# Redesigning a minibinder against a NifU-like protein

The target is a NifU-like protein from Megasphaera.

Target sequence: MTPTLNDIETVLERQIRPILANHHGDVAVVDYTDHVLRIRLTGRCSACPSALLTTEEIIAAKVKEYLPQIRDVILVSGVSDDLISQAKSLLAHHSRP

Starting binder: NRMMLEQYYIAGVLVLKEVLKEYGREGEEQRILSEFHRRFQSVRSKKEAFDLFYEFGMRIMNN

Predicted structure:
């Protein structure tokens, strides 16, 4: 049985976010396709590149422990807040008042 | 530019997830994002990326 995005979010909420909260960080799911889970660190964790490799390994091990169908967990980076804001602005311009 | 296309994809997914929550359609998230992922494989430019993102965003907000 392939894990759903809800199953993944539950594991992140219960097992990963408590670890990240000690560093004022958070995590967001990007996608899950072909047994590869892509996630993005947010908050203060996104600004600590020296710990990035270790954080990726810890998150991957913990996720695979609870969801063994997931083959790889990849930490994506480089998406700018400006790009996210541009995307939000595009949709907000065409919605209601 | 493959690196820029990946950034457009990730930004699109992140914003589409927020819009789904805002409009109370979280139950459709996996289906909608799976379709967005599949269609994004054919995207070759910034214009195409933003056009696809806009199509999906409007689908969520208006349907």
């Amino acid at each position: 049985m392939t894990p759903t995005l809800n199953d993944i979010e539950t594991v992140l909420e219960r097992q990963i976010r408590p670890i990240l909260a000690n560093h004022h960080g958070d995590v967001a799911v990007v996608d899950y396709t072909d047994h590869v889970l892509r996630i993005r660190l947010t908050g203060r964790c996104s600004a600590c590149p020296s710990a990035l490799l270790t954080t990726e390994e810890i998150i991957a091990a913990k996720v695979k422990e609870y969801l063994p169908q997931i083959r790889d967990v990849i930490l994506v980076s480089g998406v700018s807040d400006d790009l996210i804001s541009q995307a939000k602005s595009l949709l907000a311009h065409h919605s209601r008042p | 530019n493959r690196m820029m296309l990946e950034q457009y994809y990730i930004a699109g997914v992140l914003v589409l997830k927020e819009v789904l929550k805002e409009y109370g359609r979280e139950g459709e998230e996996q289906r909608i994002l799976s379709e967005f992922h599949r269609r994004f494989q054919s995207v070759r430019s910034k214009k195409e990326a933003f056009d696809l993102f806009y199509e999906f965003g409007m689908r969520i907000m208006n349907n």

Every structure and every effect on binding described here comes from computation, not from experiment.

## Design 1: L14Q and Q30D

The parent, meaning the best design so far, is the starting binder. Its L14, on helix 1, rests against target R40, and its Q30, on helix 2, against target L5. If we make L14Q and Q30D, do we lose affinity?

Prediction: Yes, affinity falls. The variant has no reliable placement on the target. Glutamine may suit the hydrocarbon stem of R40 less well than leucine, though Q30D could also contribute. We keep the parent.

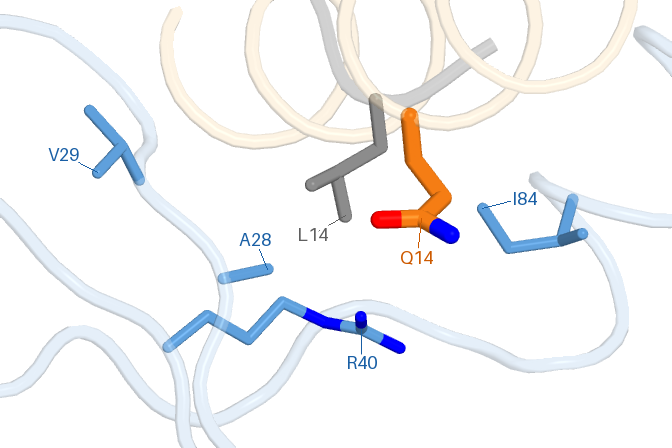
Binder L14Q, with the old side chain gray and the new one orange, near target A28, V29, R40 and I84 in blue. Dashes in these pictures mark polar contacts in a single prediction; the text counts only contacts that most of the models share.

## Design 2: L14H and K17M

One turn beyond binder L14 and its contact with target R40, binder K17 grazes target E9 and V29. How do L14H and K17M alter the interaction?

Prediction: The interaction is diminished, and its geometry is uncertain. A polar ring may be a poor replacement for leucine, but the lysine is gone too. Neither substitution is kept.

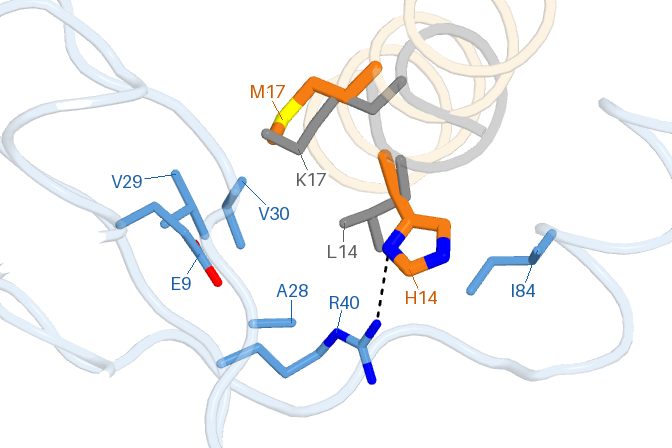
Binder L14H and K17M with target E9, A28, V29, V30, R40 and I84.

## Design 3: L14D and H37N

Binder L14 meets target R40, while H37, on binder helix 2, leans on target T33. Could you say whether L14D with H37N is likely to hurt the interaction?

Prediction: Yes, it likely hurts, and the parent stands. No dependable complex emerges. Aspartate might seem a natural partner for arginine, but leucine's nonpolar surface may be worth more here than an opposite charge.

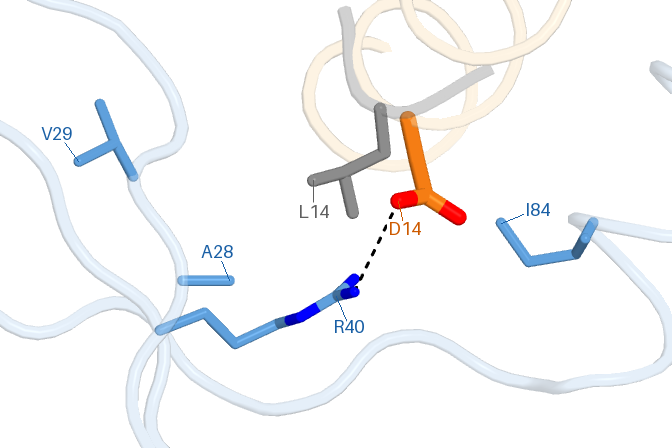
Binder L14D with target A28, V29, R40 and I84.

## Design 4: Q7F, A11E, F50L and M61R

On binder helix 1, Q7 touches target G78 and A11 touches target L83. On helix 3, F50 meets target L83 and L90, and M61 meets target L91. True or false: the Q7F, A11E, F50L, M61R variant binds less tightly than the parent.

Prediction: True, it binds less tightly and is dropped. Its contacts are unresolved. Placing charges beside target leucines is a plausible cost, although no substitution is tested alone.

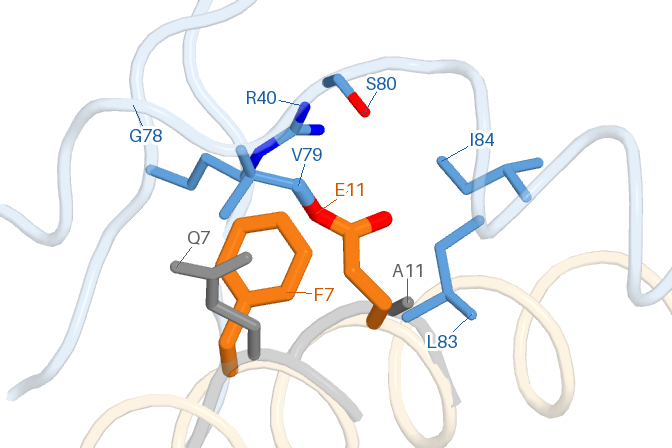
Binder A11E and Q7F with target R40, G78, V79, S80, L83 and I84.

## Design 5: L20M, E29R, Q30E and M58E

Binder L20, on helix 1, has no lasting target contact. Binder E29 brushes target L5, binder Q30 rests on it, and M58, on binder helix 3, lies against target H94. Do L20M, E29R, Q30E and M58E cost us affinity?

Prediction: Yes, affinity falls, so the parent stays. Three positions change charge at once, and without a trustworthy structure the cause remains open.

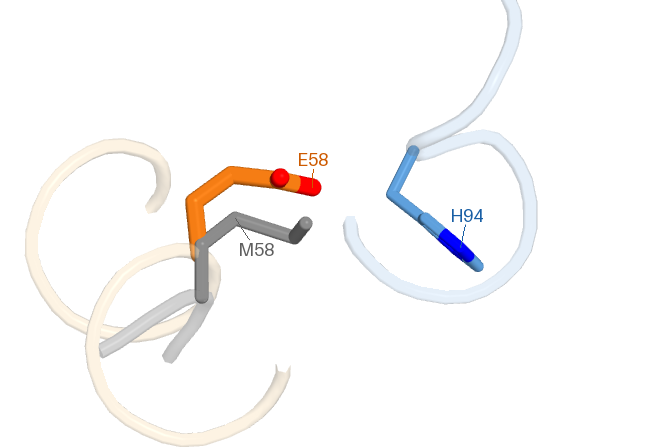
Binder M58E with target H94.

## Design 6: I10T and S34E

I10, on binder helix 1, sits among target V30, V76 and V79. S34, on binder helix 2, has no regular partner. How do I10T and S34E change the interaction?

Prediction: The interaction is enhanced, and both substitutions pass into the new parent. T10 keeps the valine contacts, E34 stays unengaged, and binder K17 gains a hydrogen bond to the target backbone at V30. The smaller threonine, branched like isoleucine, may let the helix settle into that bond.

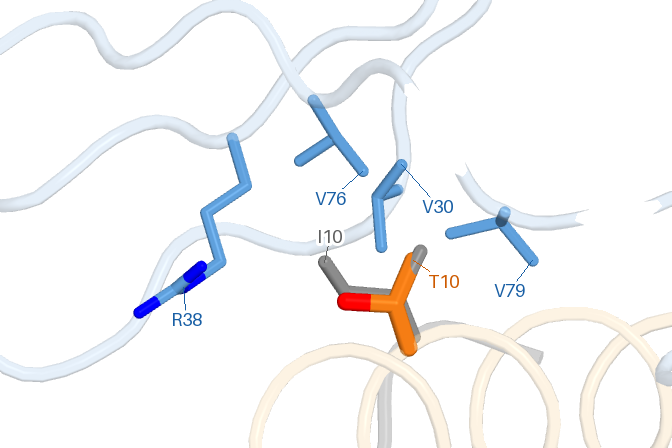
Binder I10T with target V30, R38, V76 and V79.

## Design 7: M61L and N62L

At the end of binder helix 3, M61 touches target L91 and S95, while N62 makes no persistent contact. Would you expect M61L with N62L to hurt the interaction?

Prediction: No, it probably stays about the same. L61 keeps methionine's partners and L62 finds none, suggesting that either nonpolar side chain can serve at 61 in this setting. The parent is unchanged.

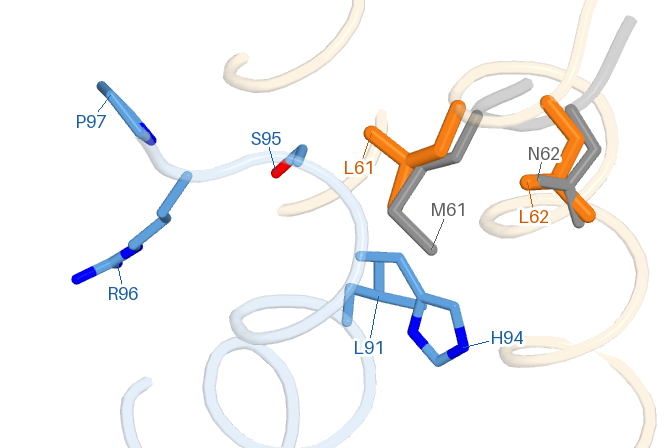
Binder M61L and N62L with target L91, H94, S95, R96 and P97.

## Design 8: L14E and F53Y

Binder L14 now contacts target V30 and R40. F53, on binder helix 3, covers target A87, L90 and L91. True or false: L14E with F53Y binds less tightly than the parent.

Prediction: True, far less tightly, and we discard it. The binder cannot be placed with confidence. Both substitutions bring polar groups to largely nonpolar contacts, where shedding water is probably costly.

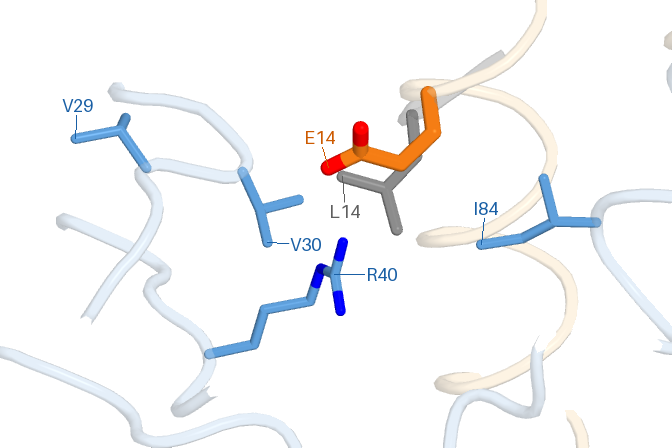
Binder L14E with target V29, V30, R40 and I84.

## Design 9: A11F and Y23T

On binder helix 1, A11 sits against target L83 and Y23 just reaches target S95. If we make A11F and Y23T, do we lose affinity?

Prediction: Yes, affinity falls sharply, and the parent remains. No clear binding arrangement appears. A rigid phenyl ring may not fit where alanine sits, though the lost tyrosine could matter too.

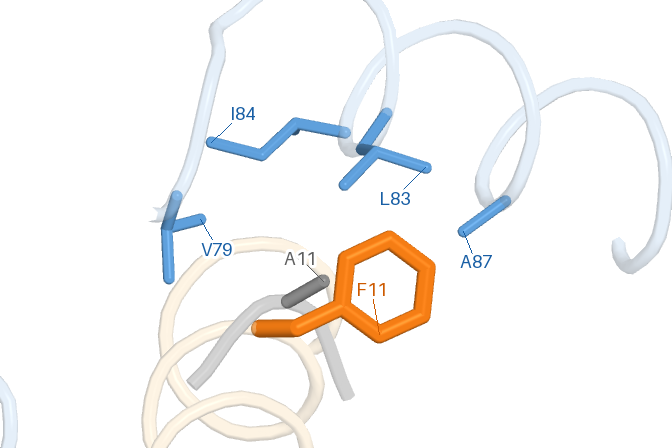
Binder A11F with target V79, L83, I84 and A87.

## Design 10: F53L and M58E

Binder F53 lies over target A87, L90 and L91, and binder M58 over target L91 and H94. What do F53L and M58E do to the interaction?

Prediction: They leave it essentially unaltered and are not adopted. L53 retains A87 and L90, while E58 disengages. Binder F50 picks up target A87, and binder L14 loses target V30. Neither the ring at 53 nor the methionine at 58 appears essential.

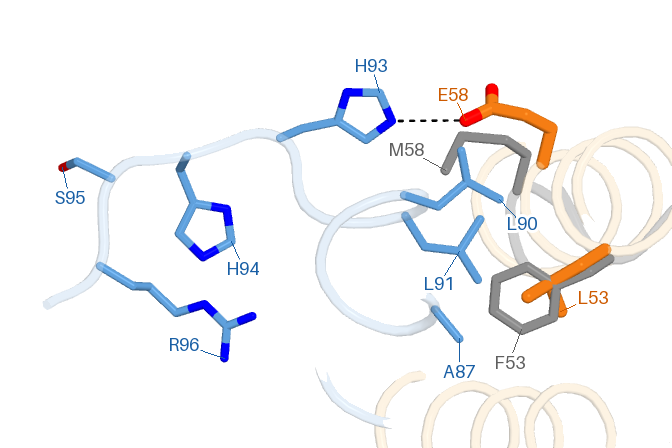
Binder F53L and M58E with target A87, L90, L91, H93, H94, S95 and R96.

## Design 11: V15W, V19Y, Y23Q and M61W

On binder helix 1, V15 nestles against target A87 and K88, while V19 and Y23 skim target L91 and S95, respectively. Binder M61 touches both of the latter. Are V15W, V19Y, Y23Q and M61W likely to hurt?

Prediction: Yes, they likely weaken binding, and none is kept. The bound geometry is uncertain, but three new aromatic side chains could crowd the target helix.

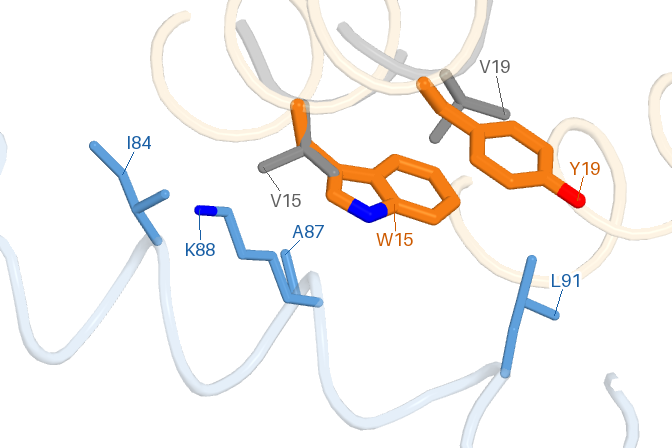
Binder V15W and V19Y with target I84, A87, K88 and L91.

## Design 12: Y9F, L14E, K17E and M58E

On binder helix 1, Y9 hydrogen-bonds to target D31, L14 contacts target V30 and R40, and K17 bonds to the target backbone at V29 and V30. Binder M58 meets target L91 and H94. True or false: Y9F, L14E, K17E and M58E together loosen binding.

Prediction: True, binding is far weaker, and we keep the parent. There is no dependable structure to inspect. Still, phenylalanine lacks the hydroxyl, glutamate cannot donate lysine's hydrogen bonds, and position 14 again turns polar, so several losses may add up.

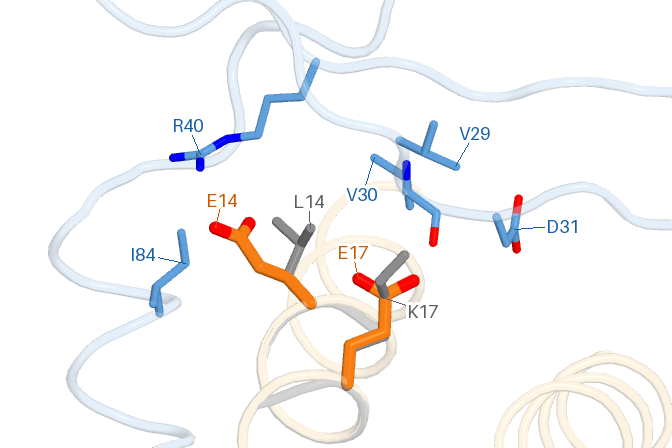
Binder L14E and K17E, overlaid on the parent's pose, with target V29, V30, D31, R40 and I84.

## Design 13: E18Y and N62W

E18, on binder helix 1, forms a salt bridge with target K88, while binder N62 has no stable partner. Do we lose affinity with E18Y and N62W?

Prediction: Yes, affinity falls, and both are dropped. The new contacts are unclear. Tyrosine cannot preserve the charge pair, a likely cost, although the bulky tryptophan may share the blame.

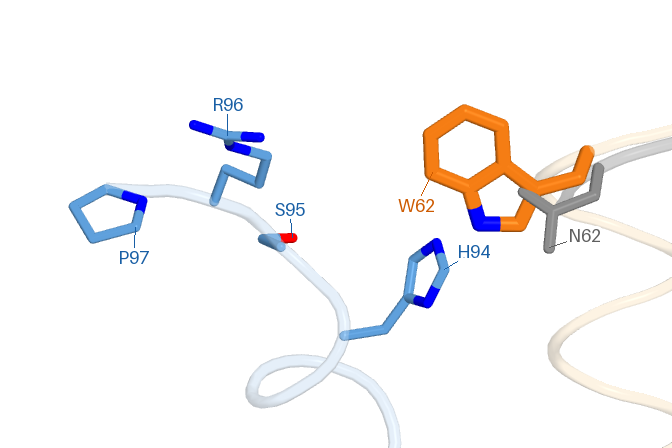
Binder N62W with target H94, S95, R96 and P97.

## Design 14: A11Y and F50N

Binder A11 and F50 both touch target L83, and F50 also meets target Q86. How do A11Y and F50N affect the interaction?

Prediction: It is greatly diminished, with no convincing placement, so the parent stays. A ring at 11 may again be too large, while asparagine at 50 gives up a broad nonpolar surface.

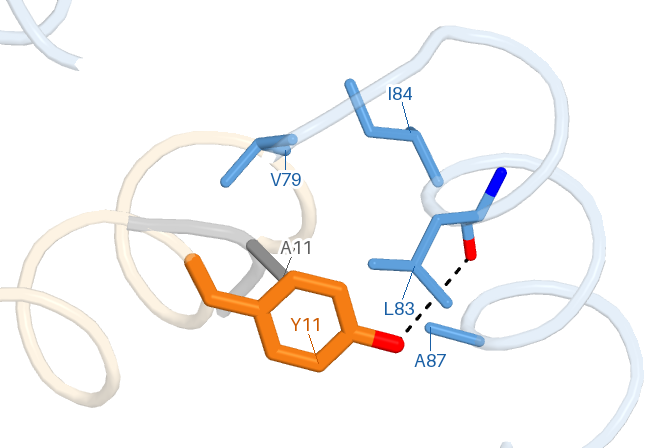
Binder A11Y with target V79, L83, I84 and A87.

## Design 15: N1S, A11I, F53L and M58F

N1, in the binder's opening loop, has no consistent contact. Binder A11 meets target L83; binder F53, target A87, L90 and L91; and binder M58, target L91 and H94. Could you say whether N1S, A11I, F53L and M58F are likely to hurt?

Prediction: No, they should help greatly, and all four join the parent. I11 now contacts target V79, F58 rests on target S95, L53 only grazes target L91, and S1 stays free.

Elsewhere, binder E6 gains a salt bridge with target R38, binder Q7 hydrogen-bonds to the target backbone at S77, and binder L14 reaches target I84. Binder Y8 and F50 release target L83. Isoleucine may reseat helix 1 where a ring or a charge cannot, but no single substitution can be credited.

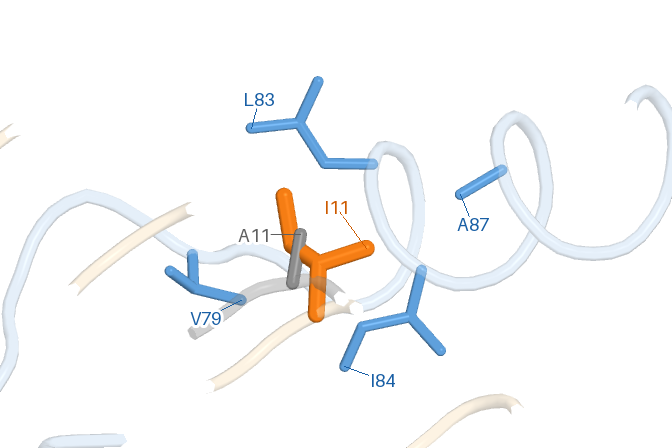
Binder A11I with target V79, L83, I84 and A87.

## Design 16: Y9F and M61L

Binder Y9 lies against target D31 and R38 and hydrogen-bonds to D31. Binder M61 contacts target L91 and S95. True or false: Y9F with M61L binds less tightly than the parent.

Prediction: True, far less tightly, and neither is kept. F9 holds the same neighbours without the hydrogen bond, and L61 merely brushes target L91, A92 and S95. Binder K17 loses its bond to target V30, and binder E18 its packing against target K88, although the backbone of binder F58 gains a hydrogen bond to S95. Since M61L is tolerated in design 7, the missing hydroxyl is the likelier cause, though that comparison involves a different parent.

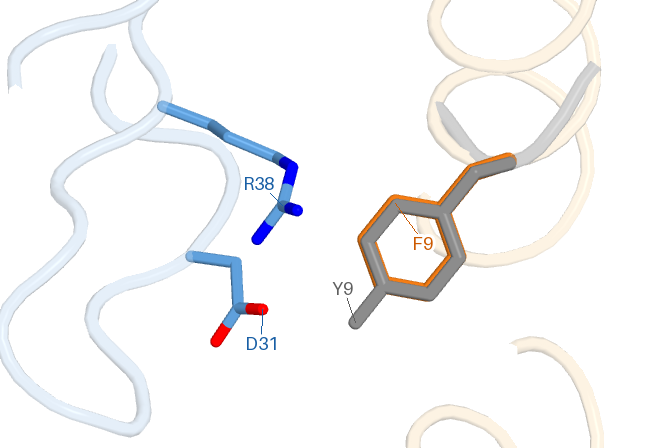
Binder Y9F with target D31 and R38.

## Design 17: L5M and G12P

Neither L5 nor G12, both on binder helix 1, holds a target contact. How do L5M and G12P alter the interaction?

Prediction: The interaction is enhanced, and both are kept. Neither new residue engages the target. Binder M3 gains contact with target V76, while binder E18 loses packing against target K88 but retains the salt bridge. These contacts do not clearly explain the gain. Proline usually disrupts helices and might reshape this one, but that is conjecture.

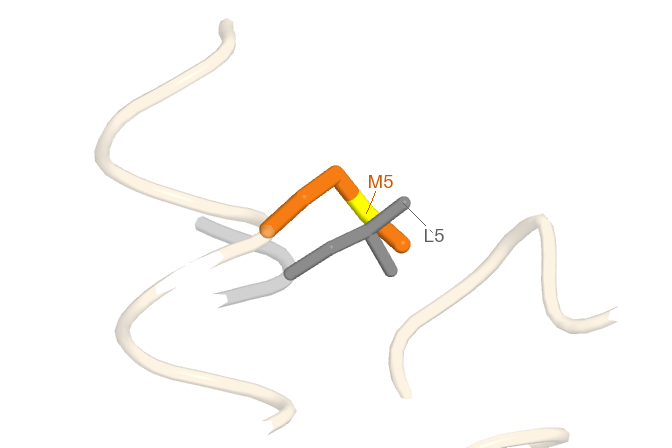
Binder L5M, with no target residue near enough to be drawn.

## What this target wants from a binder

Design 17 is the best overall, with predicted binding far better than that of the start. It carries N1S, L5M, I10T, A11I, G12P, S34E, F53L and M58F.

Final binder: SRMMMEQYYTIPVLVLKEVLKEYGREGEEQRILEEFHRRFQSVRSKKEAFDLLYEFGFRIMNN

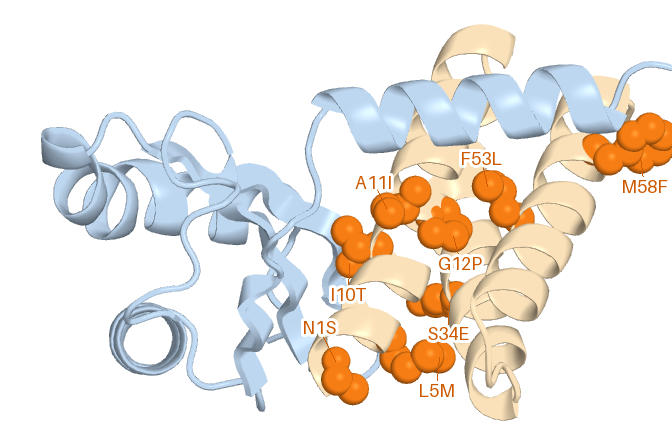
The final complex, with the target pale blue, the binder pale orange and side chains that differ from the start as orange spheres.

The predictions favor an interface carried mainly by binder helix 1, with compact, mostly nonpolar side chains at its centre. Binder T10, I11 and V13 cover the patch formed by target V30, V76 and V79. Binder L14 spans target V30, R40 and I84, and binder V15 meets target A87 and K88.

Around that centre, they favor matched polar groups: binder E6 for target R38, binder E18 and E22 for target K88, the hydroxyl of binder Y9 for target D31, and binder Q7 and K17 for the target backbone. On binder helix 3, large hydrophobic or aromatic residues at 50, 54, 58 and 61 line the target helix from A87 to S95, while leucine suffices at 53.

The predictions disfavor designs with a polar or charged residue at binder position 14, an aromatic ring or glutamate at 11, bulky rings at 15, 19 and 61 together, or the loss of Y9, K17 or E18. Because every design combines substitutions, each of these preferences remains an inference.